The target is eukaryotic ribosomal protein L14.

Target sequence: MIHVETKLDVADNSGAIKAQCIKVLRNKKYAQIGDEIVVSIKKARPNKKVKKGEVHRAVVVRTKKEFTRQDGSTIRFKKNEIVIVNQDKEPVGNRIFGPVTYELRLKNYLKIISLSTLII

Starting nanobody, numbered sequentially along the chain: QVQLVESGGGLVQAEGSLRLSCLVSGDLFSTASLGWYRQAPGKQREFVARIGVSGITTYADSVRGRFTISKDNSKKTLYLQMGSLQPEDTAVYYCRLAAYREYWGQGTQVTVSS

All structures and binding effects here are predicted by computation, and none is measured.

Q: The starting binder is the incumbent, the best design so far. Its V53, in CDR2, rests against target K49 and E90 and makes a backbone hydrogen bond to E90. What does V53->R do?

A: Predicted affinity is far lower, and no reliable binding pose emerges. A long, positive arginine may fit poorly beside target K49, despite the acidic E90 nearby.

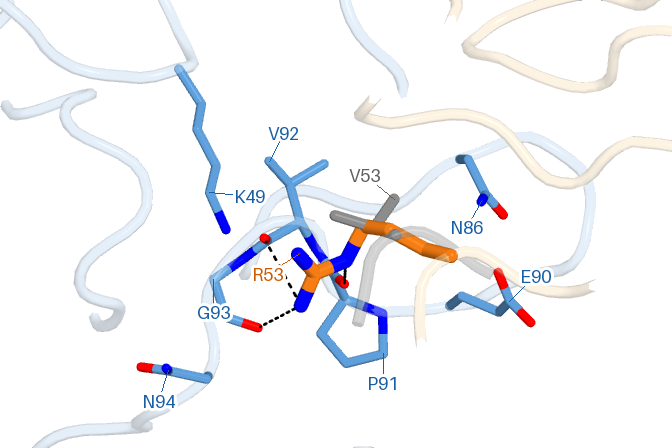
V53->R near target K49, E90 and V92, with the old side chain gray, the new one orange and the target's residues blue. These views use one predicted model apiece and draw its polar contacts as dashes; the text counts only contacts that most of the models share.

Q: Binder T31, in CDR1, touches target K49, H56 and V92, while R96, in CDR3, forms a salt bridge with target D88. What follows from T31->Y, V53->Y and R96->P together?

A: The mutant scores far below the incumbent and cannot be placed with confidence. Proline gives up the charge pair and the rings may crowd the interface, but the effects cannot be separated.

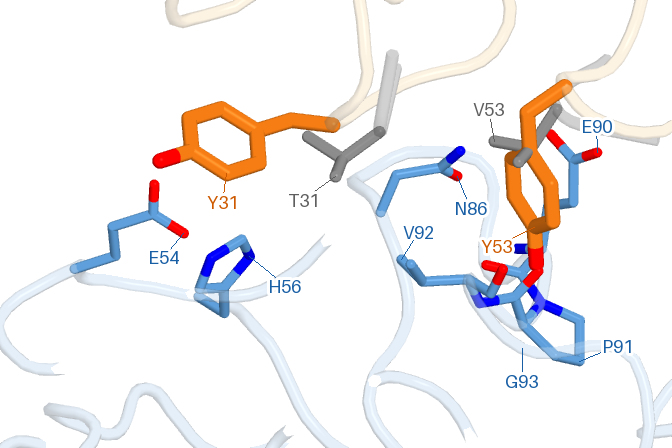
T31->Y and V53->Y, laid onto the earlier pose, near target H56, E90 and V92.

Q: Binder S30, in CDR1, only grazes target K49. How does S30->R fare?

A: Predicted affinity is higher, and R30 is carried forward. The one feature noted for the arginine, its closeness to the like-charged target K51, does not explain the gain.

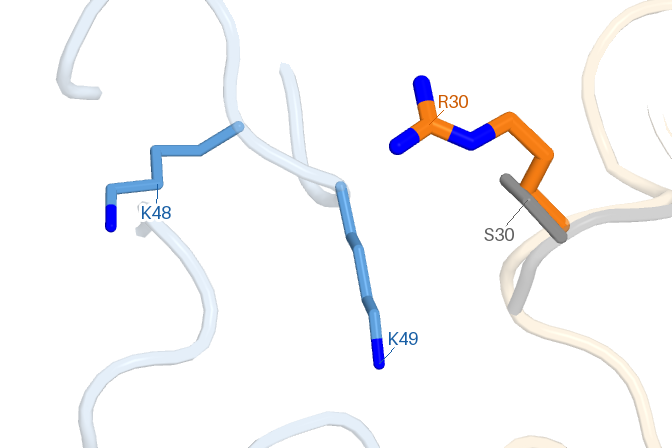
S30->R beside target K48 and K49.

Q: Binder G52 brushes target E90, and A99 and E102 use their backbones to hydrogen-bond with target Q87. What about G52->Y, A99->T and E102->L?

A: This combination lands far below the incumbent, with no dependable pose. Backbone bonds need precise loop placement, which any of these changes might disturb.

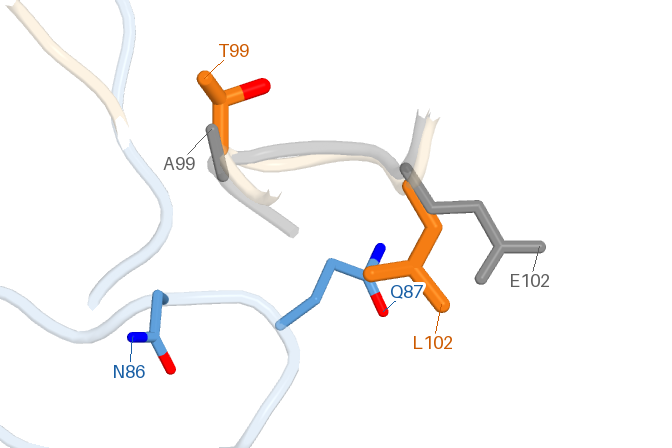
A99->T and E102->L near target N86 and Q87.

Q: Binder S54, in CDR2, has only glancing contact with target E90. What comes of S54->Y?

A: Predicted affinity is about the same, so the incumbent stays. The tyrosine lies against target K49, V92, G93 and N94 and hydrogen-bonds to the backbones of V92 and N94. Binder T31 also gains a backbone bond to target N86. More contact does not always mean a better prediction.

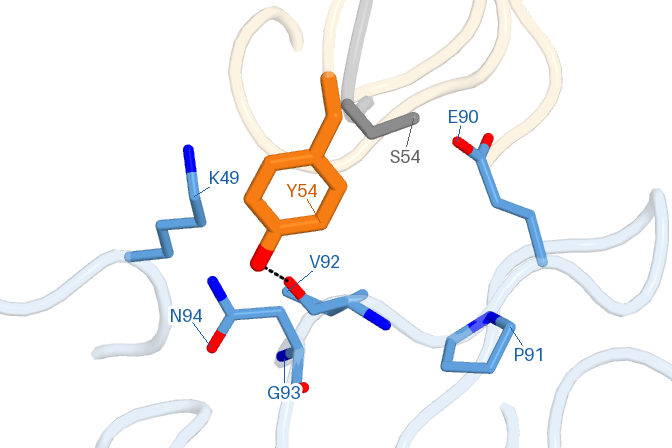
S54->Y beside target K49, V92, G93 and N94.

Q: Binder T31 and V53 both touch target K49, and A99 bonds backbone to backbone with target Q87. Where do T31->Y, V53->R and A99->N leave the design?

A: Far below the incumbent, and without a trustworthy pose. V53->R was very costly alone and may be enough to account for this.

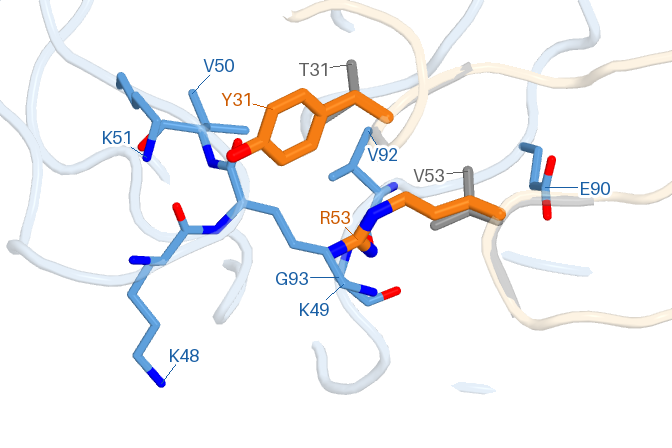
V53->R and T31->Y, laid onto the earlier pose, near target K49, E90 and V92.

Q: In CDR3, A98 skims target N86, Q87 and D88, while A99 and E102 bond to Q87. What happens with A98->P, A99->P and E102->S?

A: Predicted affinity is much lower. The binder adopts a different pose, with P98 against target S73 and no lasting contact from P99 or S102. Proline restricts the backbone and lacks an amide hydrogen, so the loop may no longer pair with target Q87.

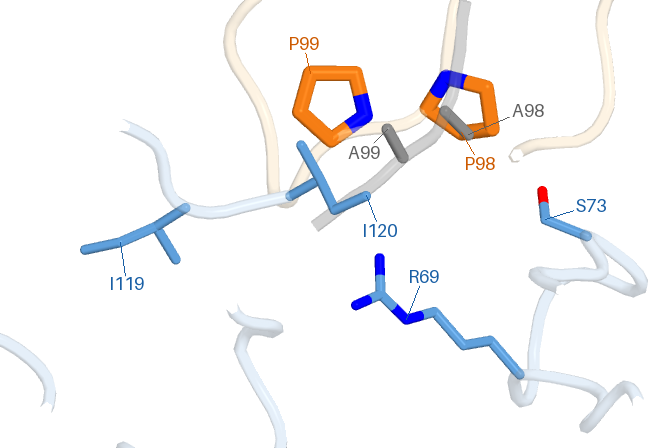
A98->P and A99->P, with the old binder laid onto the new pose, near target R69 and S73.

Q: Binder V53 sits against target K49 and E90. What is the effect of V53->L?

A: It scores below the incumbent. Leucine keeps the backbone bond to target E90 and touches E90 and V92, but leaves K49. The site seems to favor valine's compact shape, beyond simply being hydrophobic.

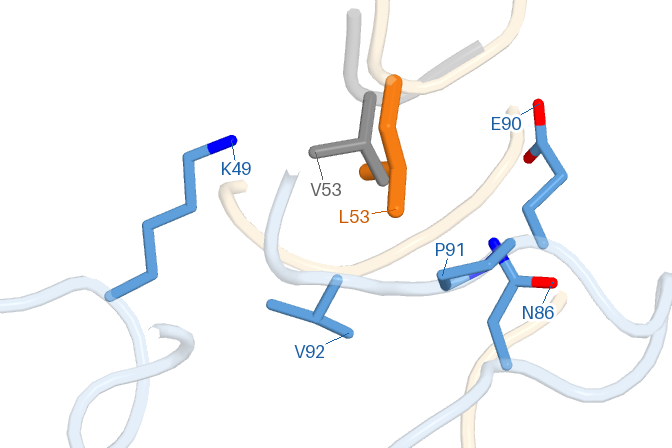
V53->L among target K49, E90 and V92.

Q: Binder Y100, in CDR3, lies on target V55 and H56, with a backbone hydrogen bond to R57. How does Y100->W compare?

A: The two are roughly level, and the change is not kept. Tryptophan makes the same contacts, and binder E102 now also leans on target Q87. Either ring appears able to cover this strand.

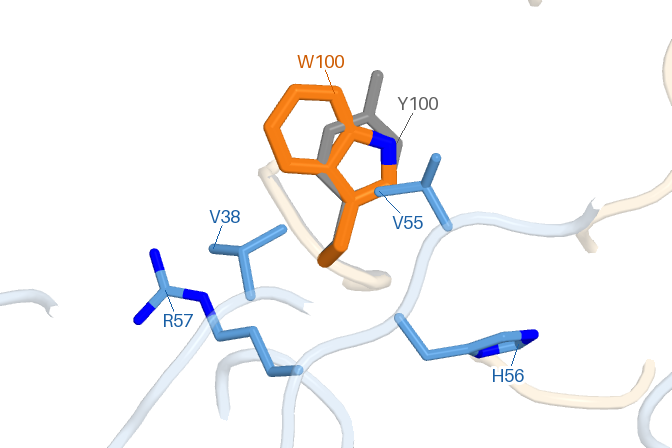
Y100->W beside target V55, H56 and R57.

Q: Binder T31 meets target K49, H56 and V92, S54 grazes E90, and Y100 covers V55 and H56. What if T31->V, S54->Y and Y100->W come together?

A: This mutant scores above the incumbent, and all three changes are carried forward. V31 keeps threonine's contacts and has a backbone bond to target N86, while Y54 and W100 sit as they did singly. Replacing a hydroxyl with a methyl may suit the nonpolar target V92. T31->V is never tested alone, however, so the gain belongs to the combination.

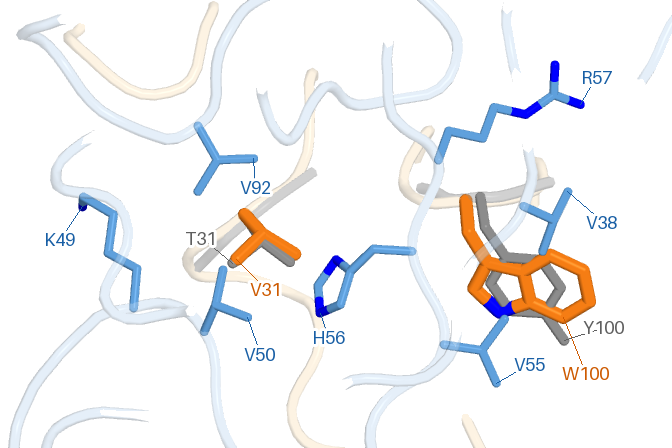
T31->V and Y100->W near target K49, V55, H56 and V92.

Q: Binder Y54 now spreads over target K49 and the V92 to N94 loop. What does Y54->K bring?

A: Much lower predicted affinity. Lysine touches target N94 and bonds to the G93 backbone, but loses the ring's broad contact. Since serine was tolerated here earlier, a positive charge near target K49 may be part of the cost.

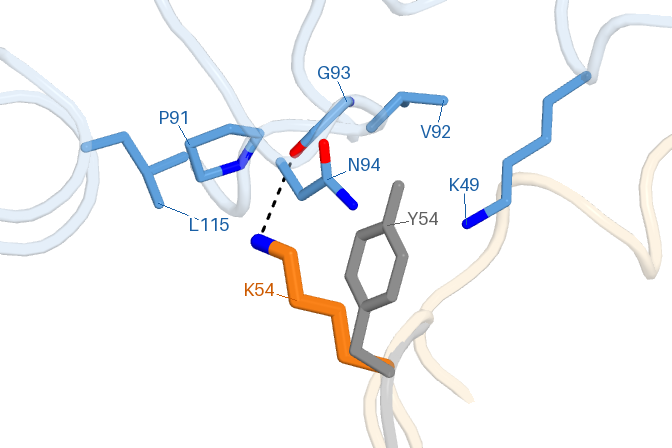
Y54->K near target K49, G93 and N94.

Q: In the incumbent, R30 touches target K49 and K51, hydrogen-bonds to the K49 backbone and forms a salt bridge with target E54. Binder G52 and V53 lie by target E90. How do R30->G, G52->Q and V53->F turn out?

A: The mutant falls far below the incumbent and finds no convincing pose. Losing the arginine and adding bulk to CDR2 could both contribute.

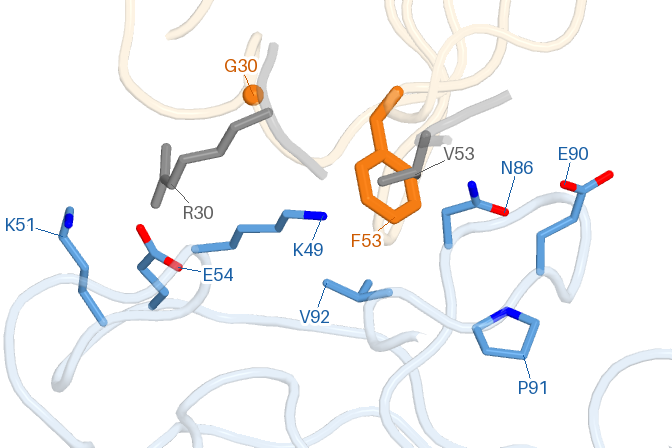
V53->F and R30->G near target K49, E54 and E90.

Q: Binder G52 is at the edge of target E90, Y54 bonds to the backbones of target V92 and N94, and E102 bonds to Q87. What results from G52->S, Y54->F and E102->P?

A: Predicted affinity is far lower. S52 still hardly reaches target E90, F54 touches just G93 and N94 with no hydrogen bonds, and P102 touches Q87 without bonding. Binder R96 gains a bond to target Q87, but V31 loses its bond to N86 and V53 leaves K49. These scattered losses probably add up.

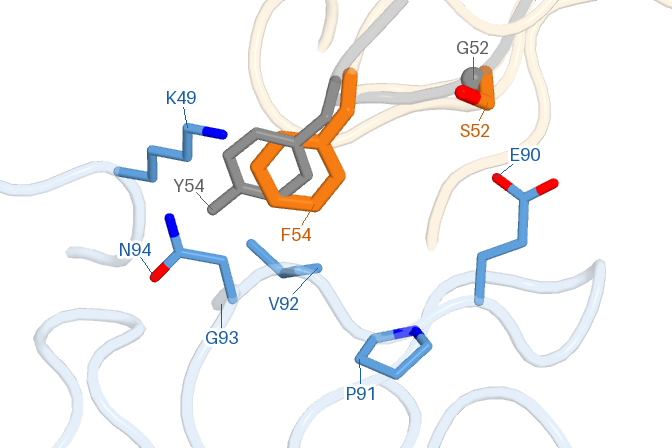
Y54->F and G52->S near target E90, G93 and N94.

Q: Binder S33, in CDR1, touches and hydrogen-bonds to target D88. How does S33->K do?

A: It scores far below the incumbent, and its pose is uncertain. Although lysine complements aspartate in charge, it is probably too long for serine's place, and binder R96 already pairs with target D88.

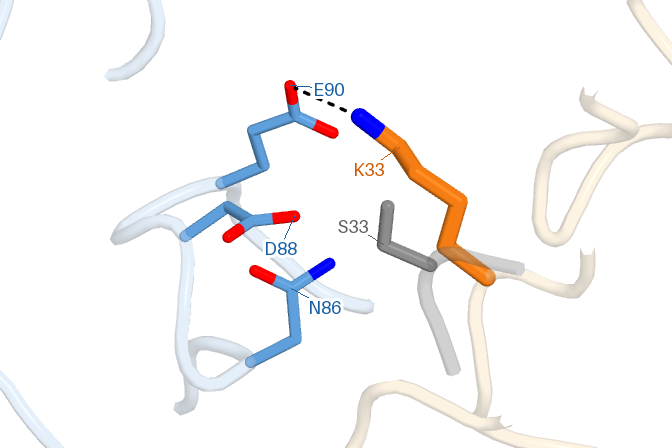
S33->K near target N86, D88 and E90.

Q: Binder G52 borders target E90, Y54 covers the V92 to N94 loop, and A99 pairs with Q87. What do G52->Y, Y54->H and A99->L produce?

A: A much lower predicted affinity. Y52 rests on target E90, H54 bonds to K49 and the backbones of P91, V92 and G93, and L99 keeps the Q87 bond. Binder W100 reaches target V38, while V31 loses its N86 bond. The contacts do not clearly explain so large a drop.

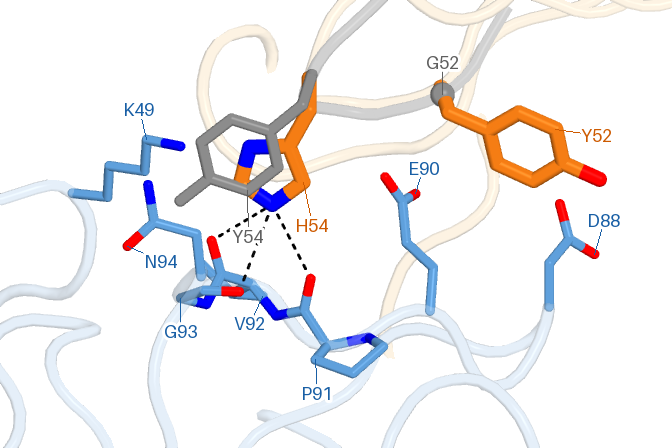
Y54->H and G52->Y near target K49, E90 and V92.

Q: Binder R30 pairs with target E54, S33 bonds to D88, and A98 lies lightly against D88. What about R30->H, S33->L and A98->E?

A: The mutant sits far below the incumbent, with no reliable placement. It removes serine's hydroxyl, shortens the partner of target E54 and brings an acid toward target D88, any of which could hurt.

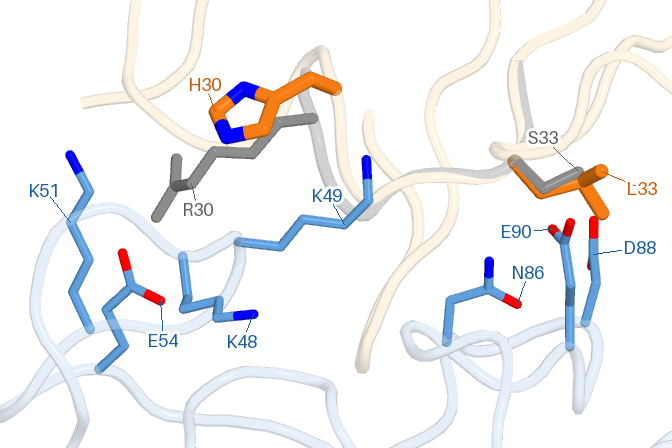
R30->H and S33->L, laid onto the earlier pose, near target K49, E54 and D88.

Q: Binder R30 spans target K49, K51 and E54. What does R30->G do by itself?

A: Predicted affinity is far lower. Glycine has a backbone bond to target K49, but the packing and the E54 salt bridge vanish. Together with the gain from S30->R, this suggests that arginine's reach and charge outweigh any repulsion from target K51.

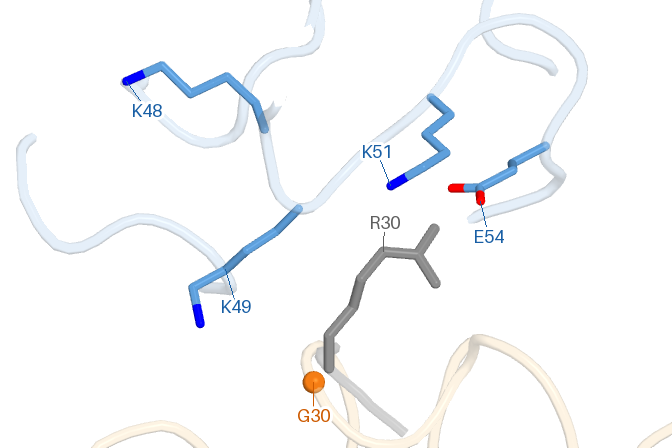
R30->G beside target K49, K51 and E54.

Q: Binder V31 nestles among target K49, H56 and V92. How does V31->I fare?

A: It scores far below the incumbent. Isoleucine retains target K49, V92 and the backbone bond to N86, but loses H56. The space may be too tight for even one extra carbon.

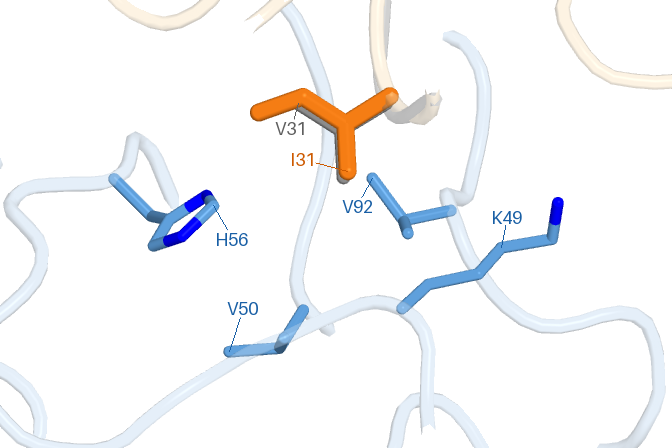
V31->I among target K49, H56 and V92.

Q: Binder R50, in CDR2, just reaches target D88, Y54 bonds to V92 and N94, and A99 pairs with Q87. What follows from R50->Y, Y54->F and A99->V?

A: Predicted affinity is much lower, and no pose is credible. Losing a positive charge near target D88 or the tyrosine hydroxyl might matter, but neither is isolated.

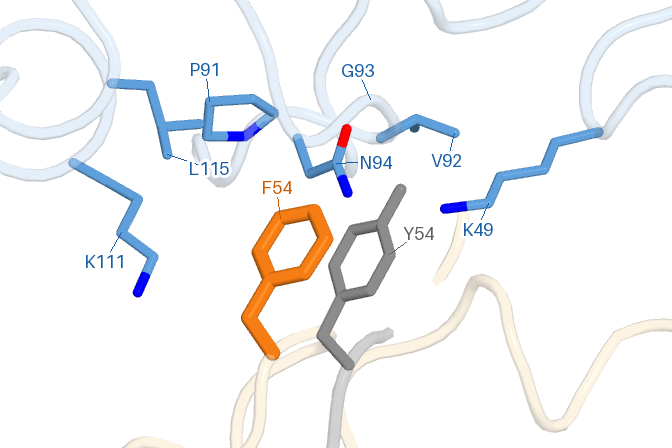
Y54->F near target K49, V92 and N94.

The best design carries S30->R, T31->V, S54->Y and Y100->W. Its predicted affinity is far higher than the starting binder's, and its modelled interface is moderately confident.

Final sequence: QVQLVESGGGLVQAEGSLRLSCLVSGDLFRVASLGWYRQAPGKQREFVARIGVYGITTYADSVRGRFTISKDNSKKTLYLQMGSLQPEDTAVYYCRLAAWREYWGQGTQVTVSS

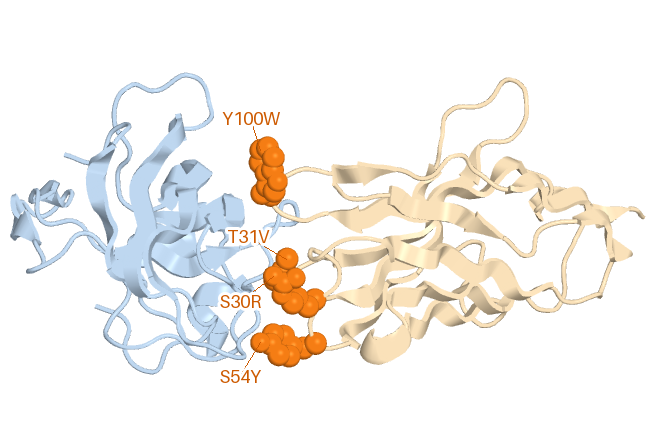
The whole final complex, with the target pale blue, the binder pale orange and the changed side chains as orange spheres.

For this target, the predictions favor a binder with arginine at 30, reaching target K49 and E54, and compact side chains at 31 and 53, where the best design has valines beside target K49. Around target D88, they favor keeping the small hydrogen-bonding S33 and the salt bridge from R96. Tyrosine at binder 54 covers the target's V92 to N94 loop, and a large ring at 100 covers V55 and H56, though neither Y54 nor W100 improves the prediction alone. Binder A99 and E102 hold target Q87 through their backbones.

The predictions disfavor larger residues at binder 31 and 53, lysine at 33 or 54, and glycine at 30. Prolines in CDR3 and replacements for G52 also accompany large losses, but only in combined mutants, so those warnings are less certain.